Mutating a nanobody against the ATP synthase epsilon chain

The target is the epsilon chain of ATP synthase from Eubacteriales, a small subunit of the enzyme's central stalk. The site is a largely helical surface, rich in positively charged arginines and bordered by loops that carry several aspartates.

The target sequence: MSNTFTVNIISPGKEPFIAEVESLTTVLEDGEIEFQADHAAIIVSTIPTTTIIKSGEKRENFFTSSGIIYFKDNVLKFCCDAFERSSEIDVIRAENSKKRAEERIKKAVNIDIERAKRSLARANARLNTSNK

The starting binder, a nanobody: QVQLVESGGGLVQAGGSLRLSCAASGRTFSINAMAWFRQAPGKEREFVAAVNSGGSTDYADSVKGRFTISRDNAKNTVFLQMNSLKPEDTAVYYCAATSGPWDDDDAEDYQYWGQGTQVTVSS

Co-folded model of the target and the binder:
């Protein structure tokens, strides 16, 4: 018998991803976390990363932005600003965002460096996800 | 196609307040986020604030605590309440909108732009 739980990934303006899955792996500020069926109730914040979902033989990779995971009663809700399957990622846009962020950080004058670093993190997470 | 029209700009003394509004019309059902950018003479356009259709907001550090962005999704209108205005806030303020994923404050990721409204803060 397989142990599964419900995953519901939600972002504004996009249809939710809803599935029965065996595991979800993502990244918090302090490290990687994996959810499986009957995981204890928890609320955590995520950082931009590749989120990995496994069900049987299938593995799906998503870019997920910063968000909140709420797991309770064998249901995981992942509310984030954006999520994209690896196949949906606009690689050219992500590359351009990375380049602009890197140039802003390199100049380091009359710019918001912390905002540029956040943009770089999102761009890198998208590019890393698109390679999988 | 989406059209954006800003209003509410003008001349105000330092310490004063203004409220900008931006109304979207056209194919507005696809708008995921709306934002304000500003540009002072001789400077690059810079991000001010954004709000998505889910109500999540972001602000430039230079305006946090002084400016508040809000959105009326029913009318596809975004507002910028600007308090404690400083001469450094003098700029043309632009409304922008995107139909793409919103998690970016880069002007190049916004597809639709208004014509801008002048805000002048006198000392």
């Amino acid at each position: 018998m397989s142990n599964t739980f419900t995953v519901n990934i939600i972002s504004p303006g996009k249809e939710p991803f809803i599935a029965e899955v065996e595991s979800l792996t993502t990244v918090l500020e302090d490290g990687e976390i994996e959810f499986q069926a009957d995981h204890a109730a928890i609320i955590v914040s995520t950082i931009p990363t590749t989120t990995i979902i496994k069900s049987g033989e299938k593995r799906e990779n998503f870019f997920t932005s910063s968000g909140i995971i709420y797991f309770k009663d064998n249901v995981l809700k992942f509310c984030c600003d954006a999520f994209e399957r690896s196949s949906e990622i606009d690689v050219i846009r992500a590359e351009n965002s990375k380049k602009r962020a890197e140039e802003r950080i390199k100049k380091a004058v009359n710019i918001d460096i912390e905002r540029a670093k956040r943009s770089l993190a999102r761009a890198n997470a998208r590019l890393n996800t698109s390679n999988k | 196609q989406v059209q954006l029209v800003e209003s509410g700009g003008g001349l105000v003394q330092a310490g004063g307040s203004l409220r900008l509004s931006c109304a979207a019309s056209g194919r507005t059902f696809s708008i995921n986020a709306m934002a304000w950018f500003r540009q002072a003479p001789g400077k690059e356009r810079e991000f001010v604030a954004a709000v998505n259709s889910g109500g999540s907001t972001d602000y430039a550090d230079s305006v946090k605590g002084r400016f508040t962005i809000s959105r009326d999704n029913a009318k596809n209108t975004v507002f910028l309440q600007m308090n404690s205005l400083k001469p450094e806030d003098t700029a043309v303020y632009y409304c922008a909108a995107t139909s793409g994923p919103w998690d970016d404050d880069d002007a190049e990721d916004y597809q639709y732009w208004g014509q801008g409204t002048q805000v002048t803060v006198s000392s």

Residues are numbered sequentially along each chain, not by an antibody scheme. Every structure and every effect on binding here is computed rather than measured.

At the start, the binder's CDR3 loop offers D103, D105, D106, E108 and D109 to the target's arginines, while F47 in the framework and D58 and Y59 in CDR2 gather around target R115. Each mutant is compared with the baseline, the best design up to that point.

Q: How does D to L at position 58 change predicted binding?

A: It erodes it, and the baseline stays. The binder's D58 forms a salt bridge with target R115. Leucine is similar in size but has no charge to offer, and the mutant cannot be placed reliably on the target. Losing that charge pair is the likely cause.

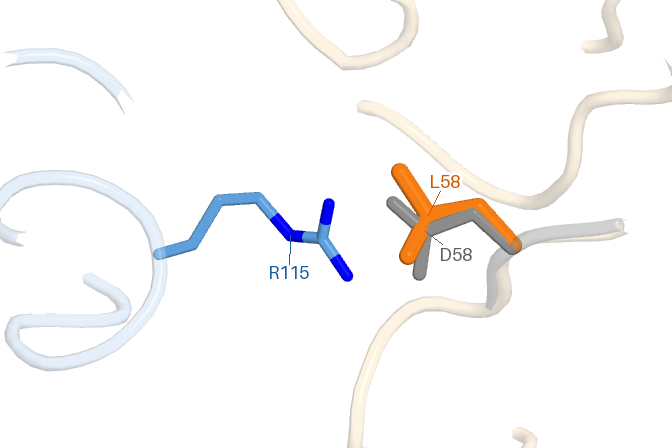
D to L at position 58, laid onto the earlier design's pose beside target R115, with the old side chain gray, the new one orange and target residues blue. Throughout, dashed lines are the polar contacts of just the one model drawn; a bond that most other predictions lack is treated as absent in the text.

Q: Is the mutant with D to E at position 104 predicted to bind more strongly?

A: Yes, it appears to, and it becomes the baseline. In CDR3, D104 only grazes target R93 and R122, whereas E104 forms a salt bridge with target R126. Glutamate carries the same charge on a side chain one carbon longer, so the extra reach probably makes the difference.

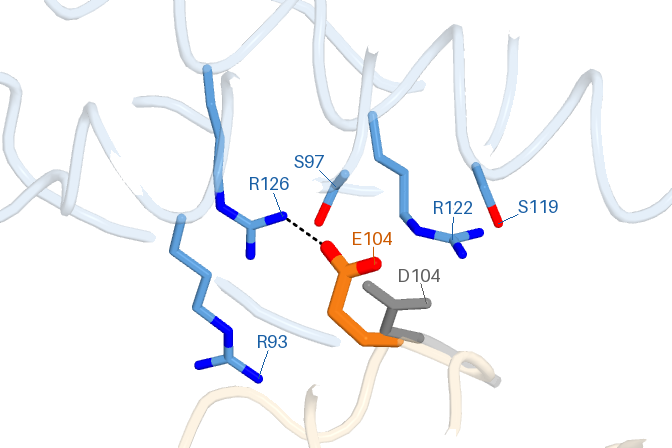
D to E at position 104, with target R93, S97, S119, R122 and R126.

Q: Do D to E at position 103, E to N at position 104 and D to G at position 105 together weaken or strengthen the modelled association?

A: They weaken it greatly, and none is kept. In the baseline, binder D103 pairs with target R122 and R126, E104 with R126, and D105 with R115 and R122, while also hydrogen bonding to target S119. The mutant has no dependable pose. Stripping charge from a stretch that faces arginines is a plausible cause, but we cannot divide the blame among the mutations.

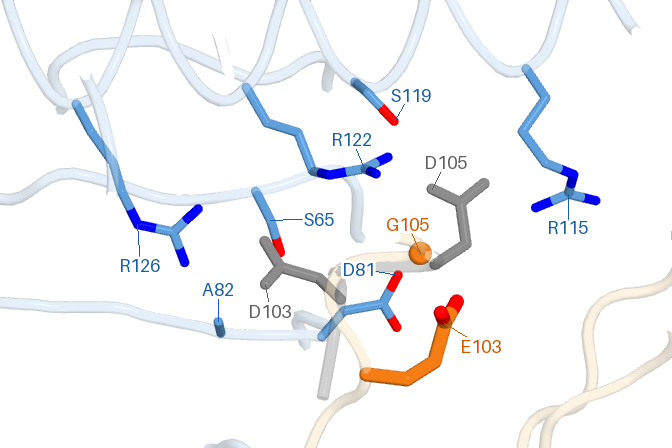
D to E at position 103 and D to G at position 105, laid onto the earlier design's pose, with target residues including R115, S119, R122 and R126.

Q: Would you call G to D at position 100, P to Y at position 101 and W to E at position 102 a predicted gain or loss?

A: Seemingly a large loss, so the baseline stands. Of these CDR3 residues, G100 has no lasting contact, P101 brushes target A82, E84, R93 and R126, and W102 rests against target D81. With all of them changed, the binder's position becomes uncertain, and this mutant alone cannot tell us which change matters.

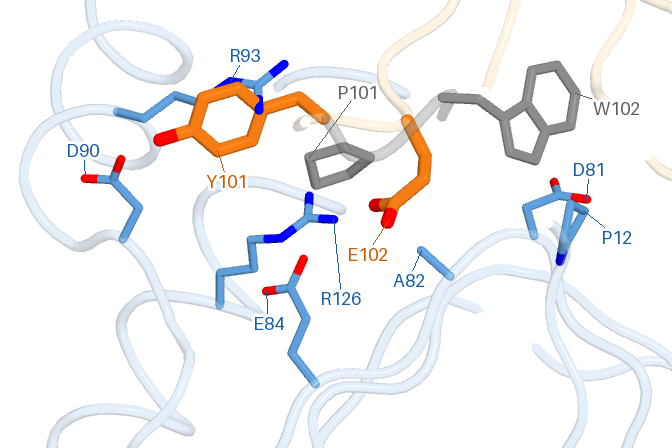
W to E at position 102 and P to Y at position 101, laid onto the earlier design's pose, with target residues including D81, A82, E84 and R93.

Q: What happens to predicted binding when the binder carries only P to Y at position 101?

A: It probably deteriorates, and the mutation is set aside. The proline's light contacts give way to a complex too uncertain to read. Proline restrains the backbone and tyrosine is much bulkier, so the loop may not accommodate the swap with its present neighbours.

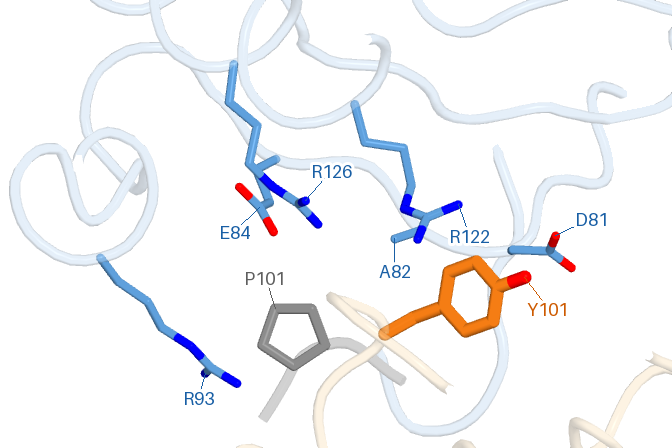
P to Y at position 101, with target D81, A82, E84, R93, R122 and R126.

Q: Briefly, how does W to E at position 102 alone change modelled binding?

A: It erodes it severely, leaving the baseline unchanged. Binder W102 lies against target D81, and with glutamate no convincing pose emerges. A broad aromatic surface is lost and a negative charge arrives near an acidic residue, either of which could hurt.

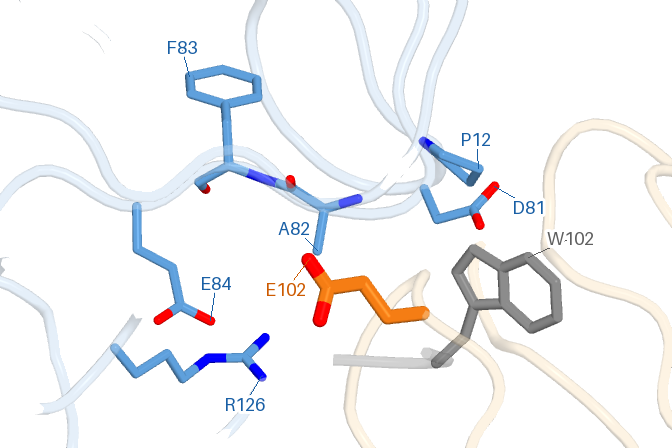
W to E at position 102, laid onto the earlier design's pose, with target residues including P12, D81, A82 and E84.

Q: Is the mutant with G to D at position 100, P to Y at position 101 and D to N at position 109 expected to bind more strongly?

A: Yes, apparently much more strongly, and all three mutations enter the baseline. Binder D100 forms a salt bridge with target R93, where glycine had no stable contact. N109 hydrogen bonds to that arginine in place of the salt bridge from D109. Y101 packs against target D81, A82 and R122 and makes a backbone hydrogen bond with R126.

The pose shifts too. Binder W102 leaves target D81 for R93 and A94, binder D58 trades target R115 for R118, and binder E44 loses its salt bridge with target K107. Since the tyrosine alone was a predicted loss, the gain seems to depend on the combination, perhaps because moving the charge that meets R93 lets the loop sit differently. No single mutation can take the credit.

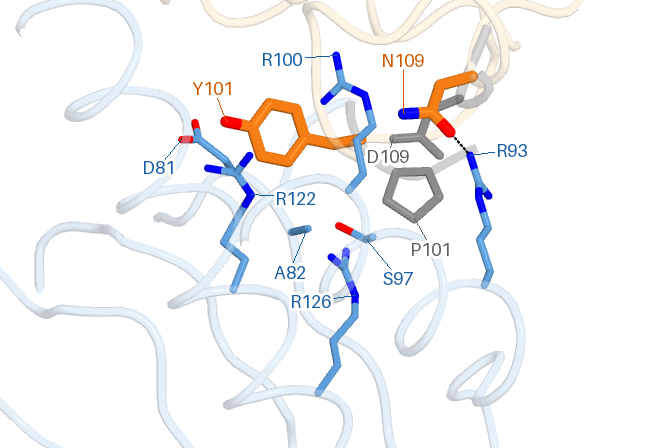
P to Y at position 101 and D to N at position 109, with target residues including D81, A82, R93, R122 and R126.

Q: Does S to A at position 53 weaken or strengthen the predicted association?

A: It strengthens it, and the mutation is carried forward. In CDR2, S53 only skims target P12 and G13, while A53 packs against P12. Binder D58 also regains its salt bridge with target R115. A methyl group probably suits the nonpolar proline ring better than a hydroxyl does.

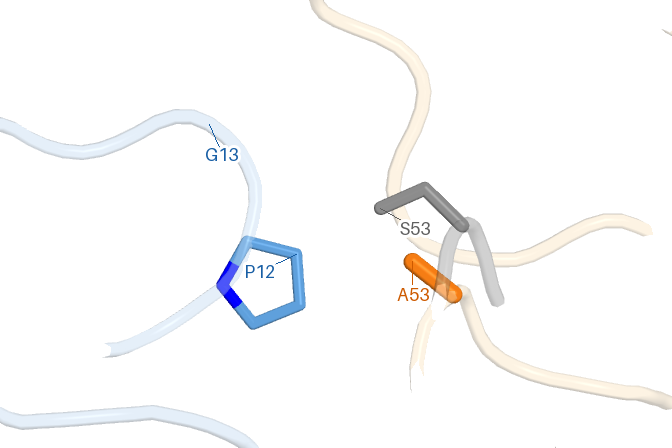
S to A at position 53, with target P12 and G13.

Q: Are Y to D at position 59, D to E at position 100 and Y to I at position 101 together a computed gain or loss?

A: Seemingly a heavy loss, and we keep the baseline. Much survives: binder D59 retains the backbone hydrogen bond to target R115, E100 still pairs with R93, and I101 retains its contacts with D81 and R126. Isoleucine does lose the tyrosine's packing on target A82 and R122. That may contribute, but the mutations are not separated here.

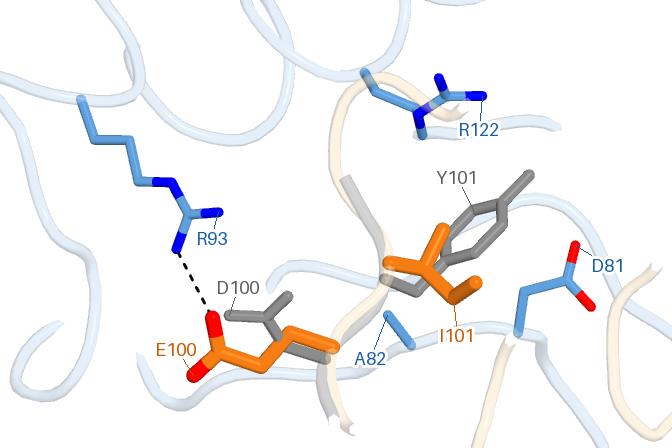
Y to I at position 101 and D to E at position 100, with target D81, A82, R93 and R122.

Q: What happens to modelled binding when the present baseline carries W to E at position 102?

A: It probably deteriorates sharply, so tryptophan stays. Binder W102 now nestles among target R93, A94, S97 and R126, and the mutant cannot be positioned with confidence. Even with arginines nearby, an acid is no substitute. With large predicted losses in both settings, the ring's size and packing seem to be what count.

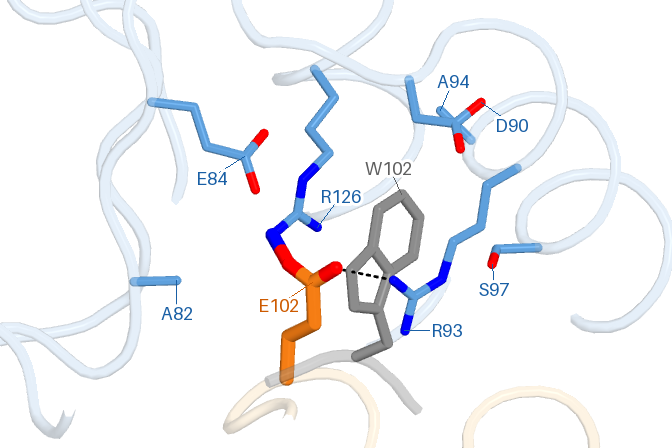
W to E at position 102, with target residues including R93, A94, S97 and R126.

Q: In short, how does D to L at position 105 change expected binding?

A: It erodes it badly, and the aspartate is retained. Binder D105 forms salt bridges with target R100, R104 and R115, packs against R115 and makes a backbone hydrogen bond with R100. With leucine, no reliable arrangement is found. This cluster of positive charges probably needs a negative partner.

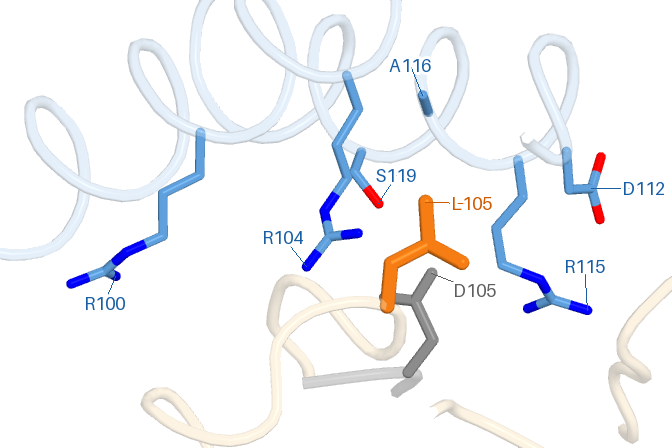
D to L at position 105, with target residues including R100, R104 and R115.

Q: Is the mutant with S to R at position 56 predicted to bind more strongly?

A: No, it appears comparable, and the baseline is unchanged. S56 in CDR2 has no consistent contact, while R56 forms a salt bridge with target D81. Binder N32 and W102 also gain hydrogen bonds involving backbone atoms, with target P12 and R122 respectively. Perhaps the cost of immobilizing and desolvating a long charged side chain cancels the benefit.

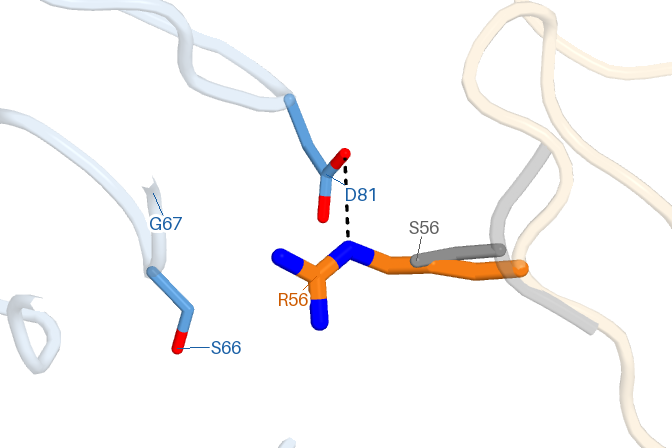
S to R at position 56, with target S66, G67 and D81.

Q: Do S to R at position 56, W to E at position 102 and E to D at position 104 weaken or strengthen the computed association?

A: They weaken it greatly, and none is adopted. Binder R56 again pairs with target D81, but the pose moves. E102 meets target S65, R122 and R126, without the tryptophan's packing on R93, A94 and S97. D104 pairs with target R115, whereas E104 in this baseline pairs with R122. Binder N32 loses target P12, and binder N52 and Y101 lose D81. Given the earlier mutants, removing the tryptophan is the leading suspect.

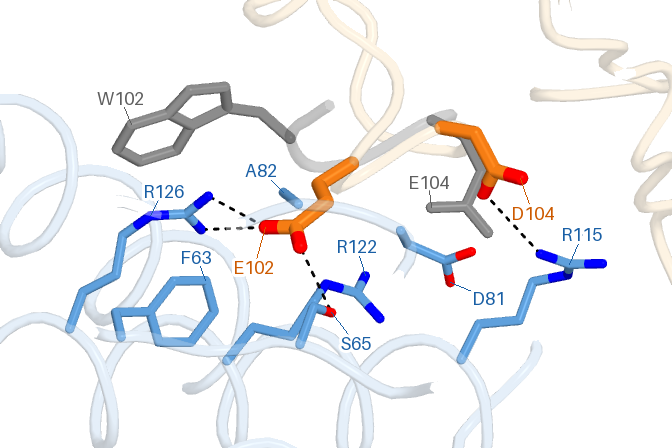
W to E at position 102 and E to D at position 104, with target residues including S65, D81, R115, R122 and R126.

Q: Would you expect a gain or a loss from A to W at position 53, W to E at position 102 and E to D at position 104?

A: The prediction is a large loss, and the baseline holds. The mutations disturb binder A53 on target P12, W102 in its helical niche and E104 on target R122, and no trustworthy pose remains. The change at position 102 is damaging enough alone that we learn little about bulk at position 53.

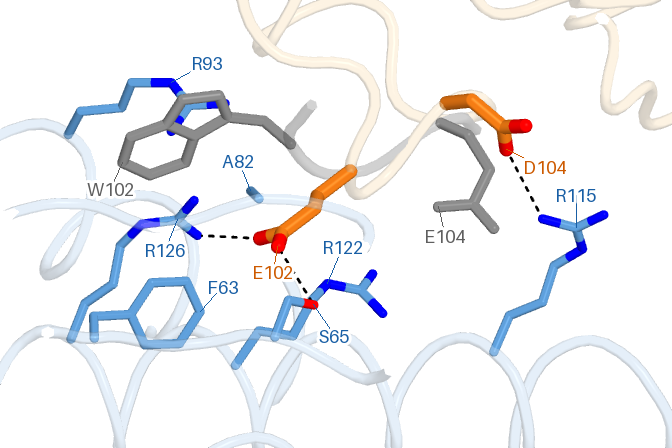
W to E at position 102 and E to D at position 104, with target residues including R93, R115, R122 and R126.

Q: What happens to predicted binding when the binder carries Q to D at position 111?

A: It probably deteriorates, and glutamine stays. Neither side chain at this CDR3 position touches the target consistently, and binder W102 even gains a backbone hydrogen bond with target R122. The contacts do not explain the loss.

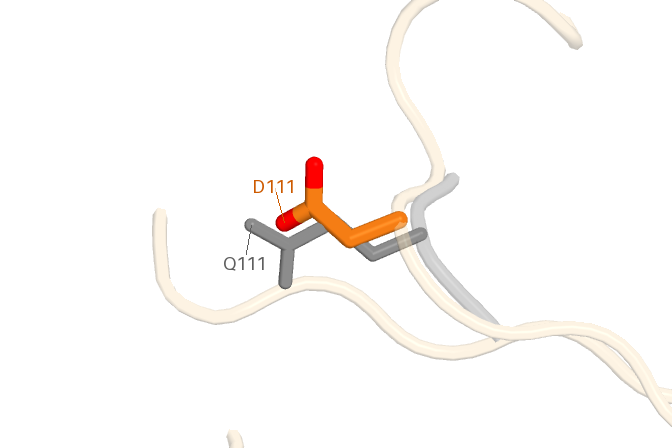
Q to D at position 111, with no target residue close enough to be drawn.

The best design overall carries S to A at position 53, G to D at position 100, P to Y at position 101, D to E at position 104 and D to N at position 109. It is predicted to bind far better than the start, with moderate confidence in its modelled interface.

Its sequence: QVQLVESGGGLVQAGGSLRLSCAASGRTFSINAMAWFRQAPGKEREFVAAVNAGGSTDYADSVKGRFTISRDNAKNTVFLQMNSLKPEDTAVYYCAATSDYWDEDDAENYQYWGQGTQVTVSS

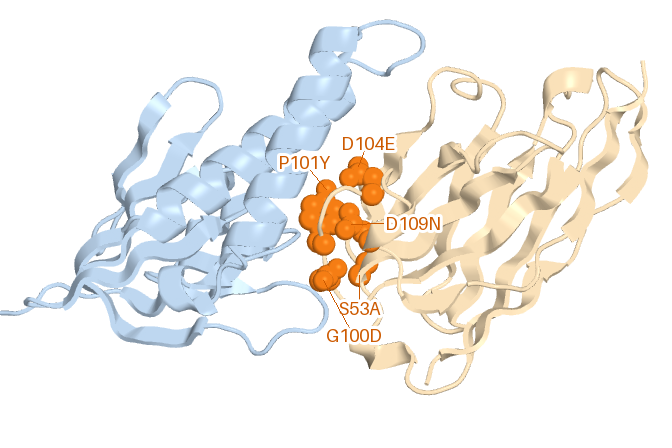
The final complex, with the target pale blue, the binder pale orange and the side chains that differ from the start as orange spheres.

So what does this target want? The predictions favor acids placed where they can reach its arginines: binder D105 among target R100, R104 and R115, binder D58 against R115 and R118, and the longer glutamate at position 104, which ends up on R122. Binder D103 and D106 complete that network, though neither is tested alone. The predictions also favor the broad ring of binder W102 against the target helices, a small nonpolar side chain at position 53 on target P12, and binder D100, Y101 and N109 as a set, meeting target R93, D81 and A82.

They disfavor leucine at positions 58 and 105, glutamate at position 102, and tyrosine at position 101 without its companion mutations. Nor do they reward charge for its own sake: an acid away from the interface at position 111 lowers predicted binding, and a new salt bridge from position 56 leaves it level.